# Mutating a minibinder against a mycobacterial steroid dehydrogenase

The starting design is a 72-residue minibinder that lays a strand and a helix against 3 beta-hydroxysteroid dehydrogenase/Delta 5-->4-isomerase from Mycolicibacterium chubuense.

Target sequence, possibly a single domain: MGDASLTTELGRVLVTGGSGFVGANLVTTLLDRGLEVRSFDRAPSPLSAHPRLETVEGDITDPEVVARAVAGIDTVIHTAAIIDLMGGASVTEEYRRRSFAVNVTGTENLVRAAQAAGVQRFVYTASNRFSNKDGLLAALGRGTTRRRGPSAPAS

Starting binder: QPRLPVDIRKVDENTIVYRIGGVEVIKIFDSPEEAAYNFEELKKIFGVESEPEYPPVLKISEIILRVLRENQ

Structure prediction before any mutation:
Amino acid sequence: MGDASLTTELGRVLVTGGSGFVGANLVTTLLDRGLEVRSFDRAPSPLSAHPRLETVEGDITDPEVVARAVAGIDTVIHTAAIIDLMGGASVTEEYRRRSFAVNVTGTENLVRAAQAAGVQRFVYTASNRFSNKDGLLAALGRGTTRRRGPSAPAS
Amino acid sequence: QPRLPVDIRKVDENTIVYRIGGVEVIKIFDSPEEAAYNFEELKKIFGVESEPEYPPVLKISEIILRVLRENQ
């Protein structure tokens, strides 16, 4: 019926940005493979109801909502982003601050919540625009060490 | 720059895997050239030596790449 090997690999999956074009297609594909999927997005899901789909609407910059979204999850697939940094002349300073909050603060909330919830695997697509997240993930992984640089993880 | 115990592997043309704090992180690039470039840069940044290994088949990487290709 489903893909037992993939289910063993991933367990229960959270897809952030699950209402977006890429995210919704990924959610559909995982459901077709028999996985249990939670979709997290600020926007309502465009997908039909499905017995293995749970939808959570929320703002990734709200750590309490994010903590609830990751509860019981084995694998996080992070696709959420609000980025239009391609130089639209009408991009306001407020939009730039919001895009930064989603990309940096939201990712930080997600990684911290995933670590606290015992998530085994964190997956995201990468481009040059997202390579700084490796540094953020590395900094969060050091949270229990006694290394110098207490303000470095602050962004 | 931070010094962390980082196990960085390039597991196929599009995929880099590393572990931080007990969490496995899977990075998937839609361009093999970007994956290769970032693999070399990550090794330099973290001071780690690593060669590409036998490529395991990661089903999630295959799925994500298919979704990305269908949206181009």

The binder's third strand pairs with the target's backbone from Q120 to A126, while its second helix covers target F21, V22, L26 and their neighbours. All structures and mutation effects here are computed predictions, not measurements. Each variant is built on the baseline, the best design so far, and compared with it.

1. What do Y18R and L58E do? Prediction: They are deleterious. Binder Y18, on the second strand, hydrogen-bonds to target D134, and loop residue L58 grazes target E9. A glutamate there might be repelled, but the variant cannot be placed reliably, leaving the cause open.

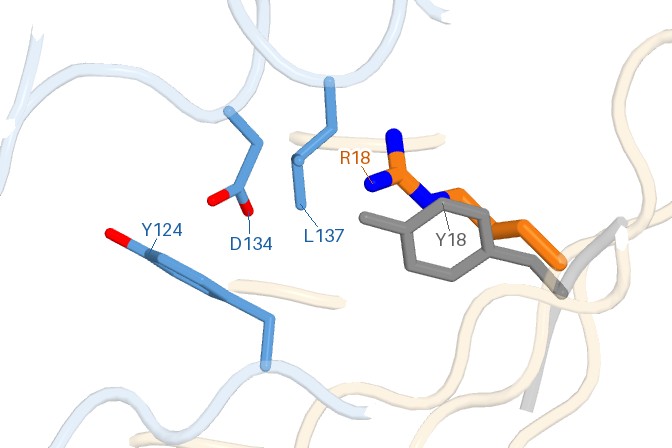
Y18R near target Y124, D134 and L137, with the old side chain gray, the new one orange and target residues blue. In every panel, a dashed line is a polar contact in that particular model; a bond that most other predictions lack is treated as absent in the text.

2. What about E24Q with K59L? Prediction: A loss. In the baseline, strand residue E24 forms a salt bridge with target R121, and helix residue K59 forms one with target D3. Removing both charges plausibly costs these attractions, though the new pose is uncertain.

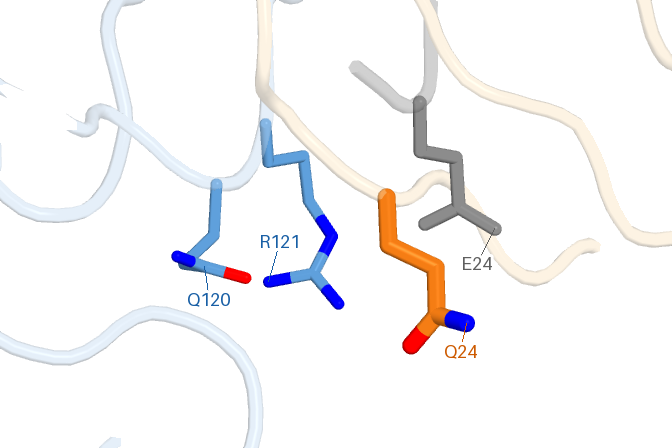
E24Q, overlaid on the earlier pose, near target Q120 and R121.

3. How do K27S and K59R fare? Prediction: They are neutral, and the baseline stays. On the pairing strand, S27 trades lysine's salt bridge with target D134 for a hydrogen bond to target Y124 as the binder shifts. R59 keeps the bridge to target D3 but approaches the target's positive R33, so gains and costs may cancel.

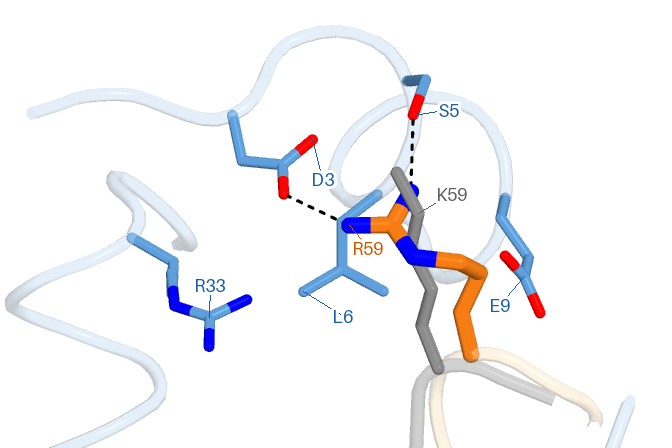
K59R among target D3, S5, L6, E9 and R33.

4. What follows from L4V and I26L? Prediction: No appreciable change, so neither is kept. The shorter loop residue V4 lets go of target R142. L26 retains the backbone bonds to target F122 and Y124 and still rests against V123, suggesting that either bulky hydrophobic residue fits.

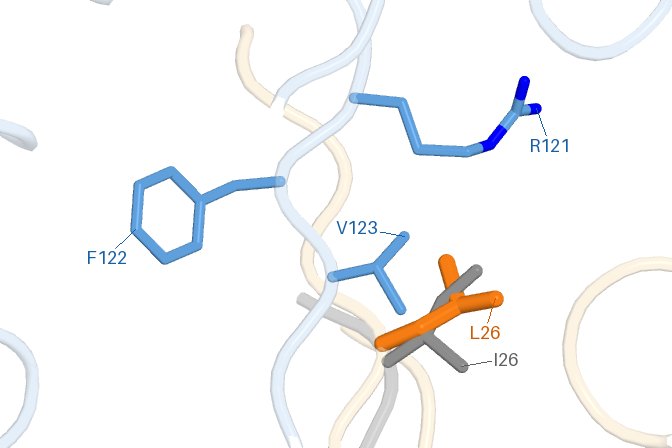
I26L beside target R121, F122 and V123.

5. What happens with I26A and I28A? Prediction: A large loss. Both isoleucines make backbone bonds along target F122 to A126, and the variant has no dependable pose. Alanine can form the same bonds, so the likely cost is hydrophobic bulk and strand preference, at either or both positions.

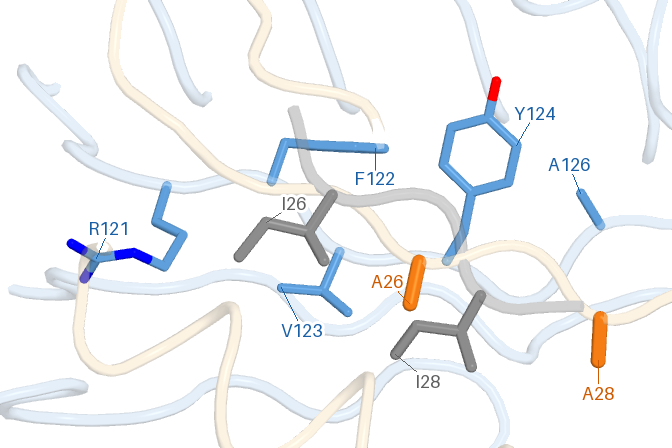
I26A and I28A, overlaid on the earlier pose, along target R121 to Y124 and A126.

6. How do V25I and K27R compare? Prediction: The pair is neutral and is set aside. In a shifted pose, I25 leaves target L137 and only brushes F122 and L136. R27 touches target Y124 without bridging to D134, again suggesting that this bridge is dispensable.

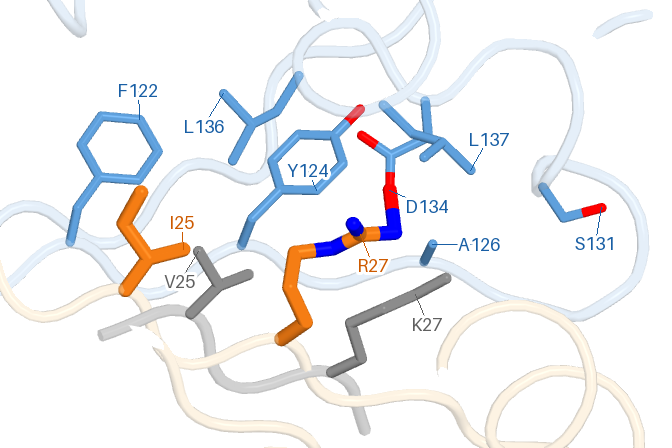
V25I and K27R near target F122, Y124, D134, L136 and L137.

7. What do K27E and I45E do? Prediction: They are beneficial and enter the baseline. The binder shifts, with E27 against target Y124 and several contacts to target D134 gone. In the first helix, E45 just reaches target L137, where isoleucine had no consistent partner. Added negative charge may suit the target's nearby K133 and R142, although neither glutamate forms a salt bridge in this model.

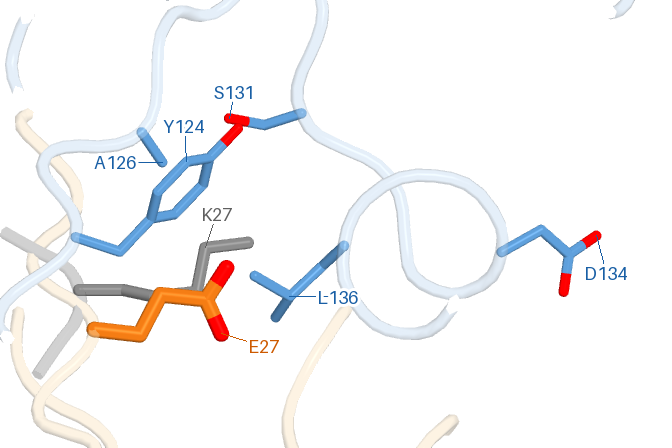
K27E near target Y124, A126, D134 and L136.

8. What about I20K with V23I? Prediction: A gain, and both are carried forward. On the third strand, V23 touches only target R121, whereas the larger I23 also reaches V119 and F122, perhaps filling that surface better. On the second strand, K20 preserves the contact with target L140. Binder G21 also gains a hydrogen bond to target Q115, and E27 a salt bridge to target K133. Neither mutation can be credited alone.

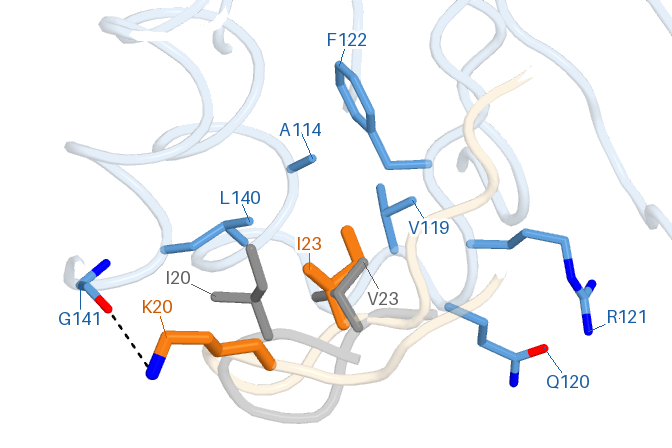
I20K and V23I with target V119, R121, F122 and L140.

9. How do E24V and E45K fare? Prediction: They are strongly deleterious. In the current baseline, E24 bridges to target R121 and E45 to target R142. The variant's placement is unreliable, but removing one negative charge and reversing the other probably suits these arginines poorly.

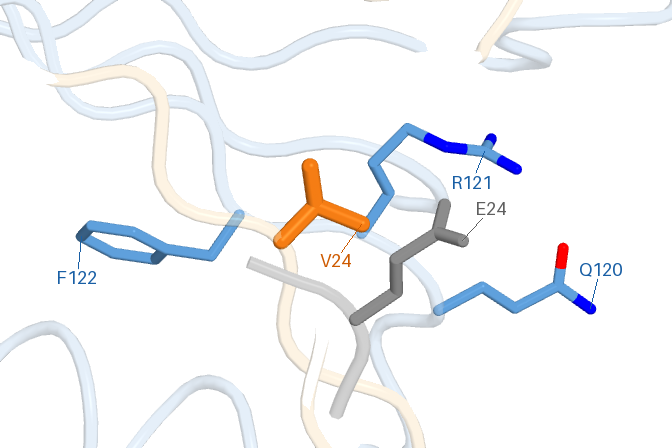
E24V, overlaid on the earlier pose, beside target Q120, R121 and F122.

10. What comes of I23R and E27S? Prediction: The loss is large. R23 abandons isoleucine's packing against target V119, R121 and F122 for a hydrogen bond to the L140 backbone, and S27 loses the bridge to target K133. Serine is tolerated at 27 in variant 3, which points toward the charge at 23 as the greater problem.

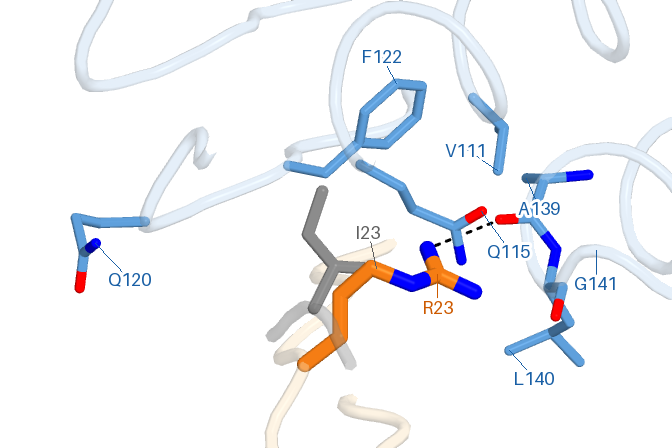
I23R near target Q115, Q120, F122 and L140.

11. What is the effect of I8L and V57E? Prediction: A gain, making this the new baseline. Neither loop position touches the target consistently, before or after. Binder Y18 and K20 pick up contacts with target R142, so the effect may be indirect.

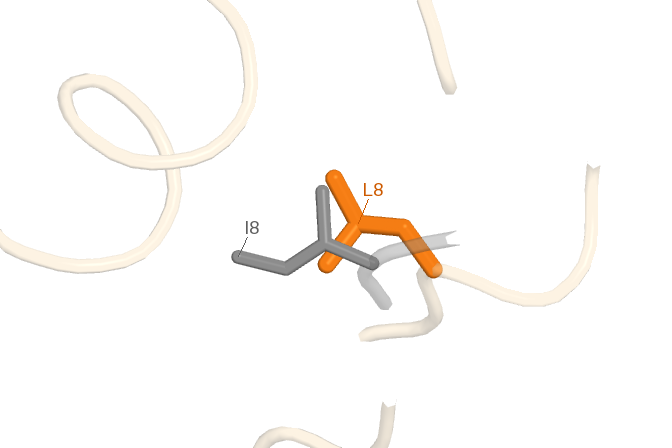
I8L, with no target residue close enough to draw.

12. What happens with K20I and I64L? Prediction: This pair is strongly deleterious. I20 keeps target L140 but loses R142. In the second helix, I64 nestles against target L26, I77 and T125, whereas L64 meets L10 in a shifted pose. Side-chain shape may matter here, but its effect cannot be separated from the loss of lysine.

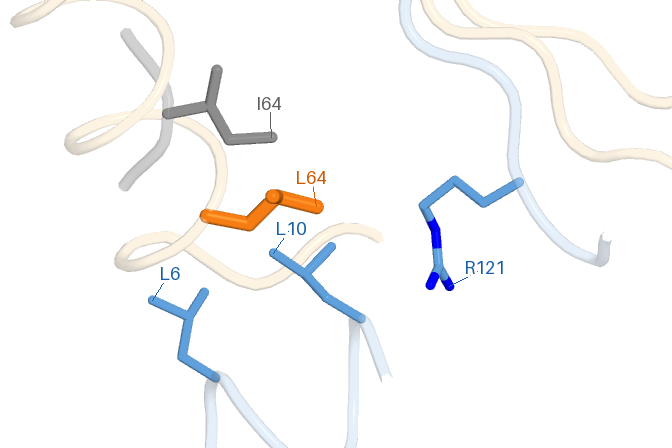
I64L, with the old binder overlaid on the new pose, near target L6, L10 and R121.

13. And K20I with K59S? Prediction: A large loss. I20 again lacks the contact with target R142, and the short, uncharged S59 gives up the salt bridge to target D3, only skimming E9. The binder shifts, and either mutation could be responsible.

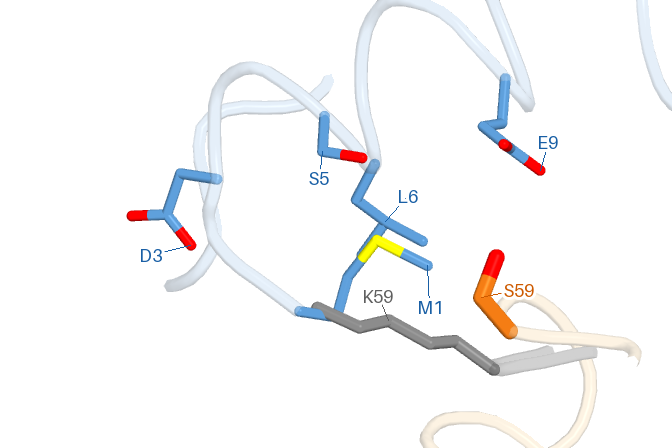
K59S near target D3, S5, L6 and E9.

14. How do P55I and I64P fare? Prediction: They are deleterious. Loop position 55 has no lasting target contact with either residue. P64 touches target T29 in place of L26, I77 and T125. Proline also tends to disrupt helices, making it the likelier cause.

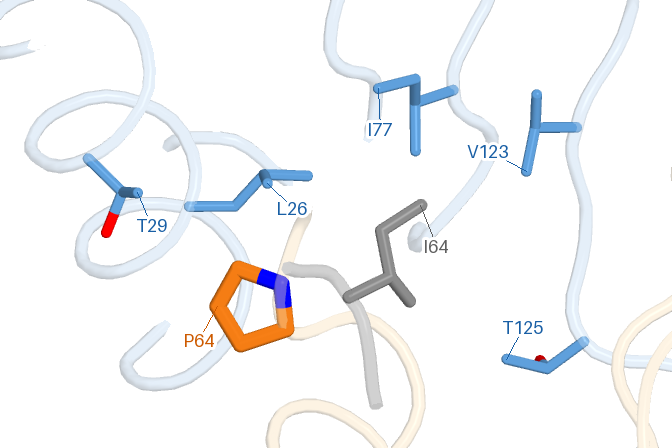
I64P among target L26, T29, I77 and T125.

15. What do N14R and K20I do? Prediction: They bring a large loss. Loop position 14 stays off the interface. I20 still touches target L140 and R142, but binder Y18 loses both. Every variant with K20I fares much worse, suggesting that lysine matters in this baseline, although the mutation is never made alone.

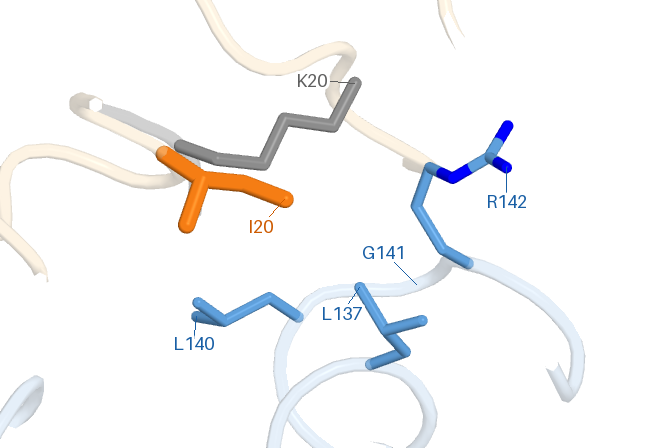
K20I beside target L137, L140, G141 and R142.

16. What about D12S with P55I? Prediction: The pair is beneficial and joins the baseline. Neither position, in the first strand and a loop respectively, engages the target before or after. Binder E45 and F46 gain packing against target L137, while Y18 and K20 lose target R142. These contacts do not clearly explain the gain.

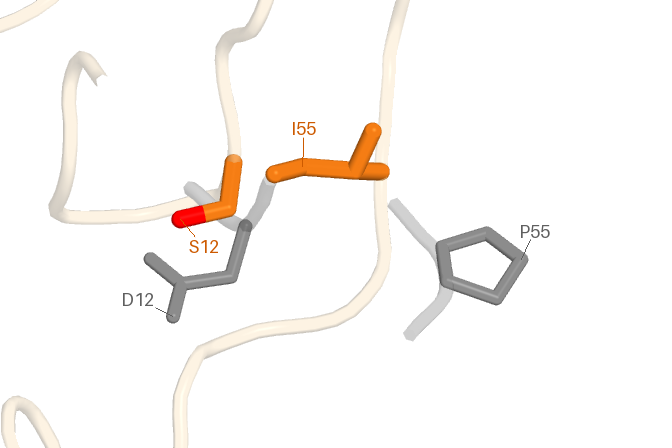
D12S and P55I, with no target residue close enough to draw.

17. What follows from E27S and Y37F? Prediction: The effect is neutral, and the baseline stands. S27 drops the salt bridge to target K133, and F37, in the first helix, loses tyrosine's contact with target R129. Neither interaction appears essential, which strengthens the case against I23R in variant 10.

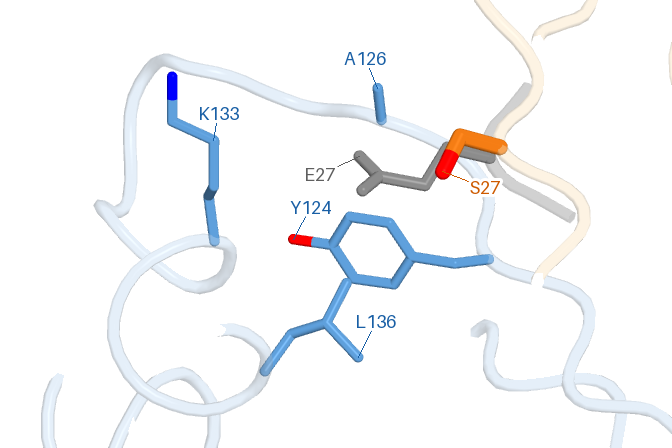
E27S near target Y124, A126, K133 and L136.

The best design is variant 16, a large predicted gain over the start. It carries I8L, D12S, I20K, V23I, K27E, I45E, P55I and V57E.

Final binder: QPRLPVDLRKVSENTIVYRKGGIEVIEIFDSPEEAAYNFEELKKEFGVESEPEYIPELKISEIILRVLRENQ

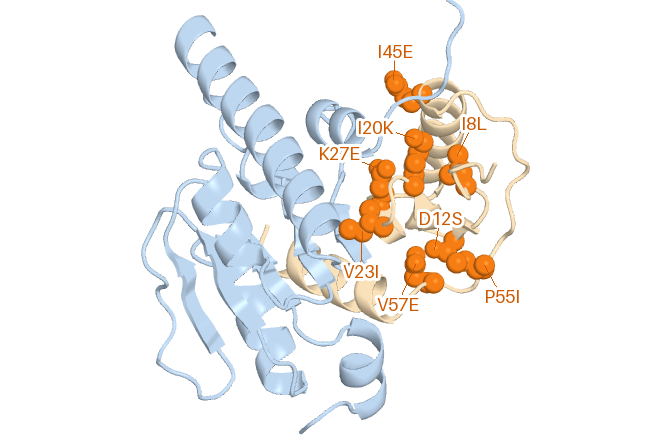
The final complex, with the target pale blue, the binder pale orange and side chains that differ from the start as orange spheres.

What does this target want from a binder? The predictions favor a strand paired with target Q120 to A126 through binder positions 24, 26 and 28. Bulky hydrophobic side chains suit this strand: isoleucine at 23 and 28, and isoleucine or leucine at 26. Alongside it, binder helix residues I60, I64, V67 and L68 cover target L10, I77, L26 and V22.

The favored charges are glutamates at 24 and 45, facing target R121 and R142, lysine or arginine at 59, and lysine at 20, which in the final model hydrogen-bonds to the backbone of target L140 and G141. Position 27 tolerates several polar residues.

Because mutations come in pairs, individual preferences remain inferences. With that caution, the predictions argue against trimming the strand's isoleucines to alanine, placing arginine at 23, replacing I64 with leucine or proline, and removing or reversing the charges at 20, 24, 45 and 59.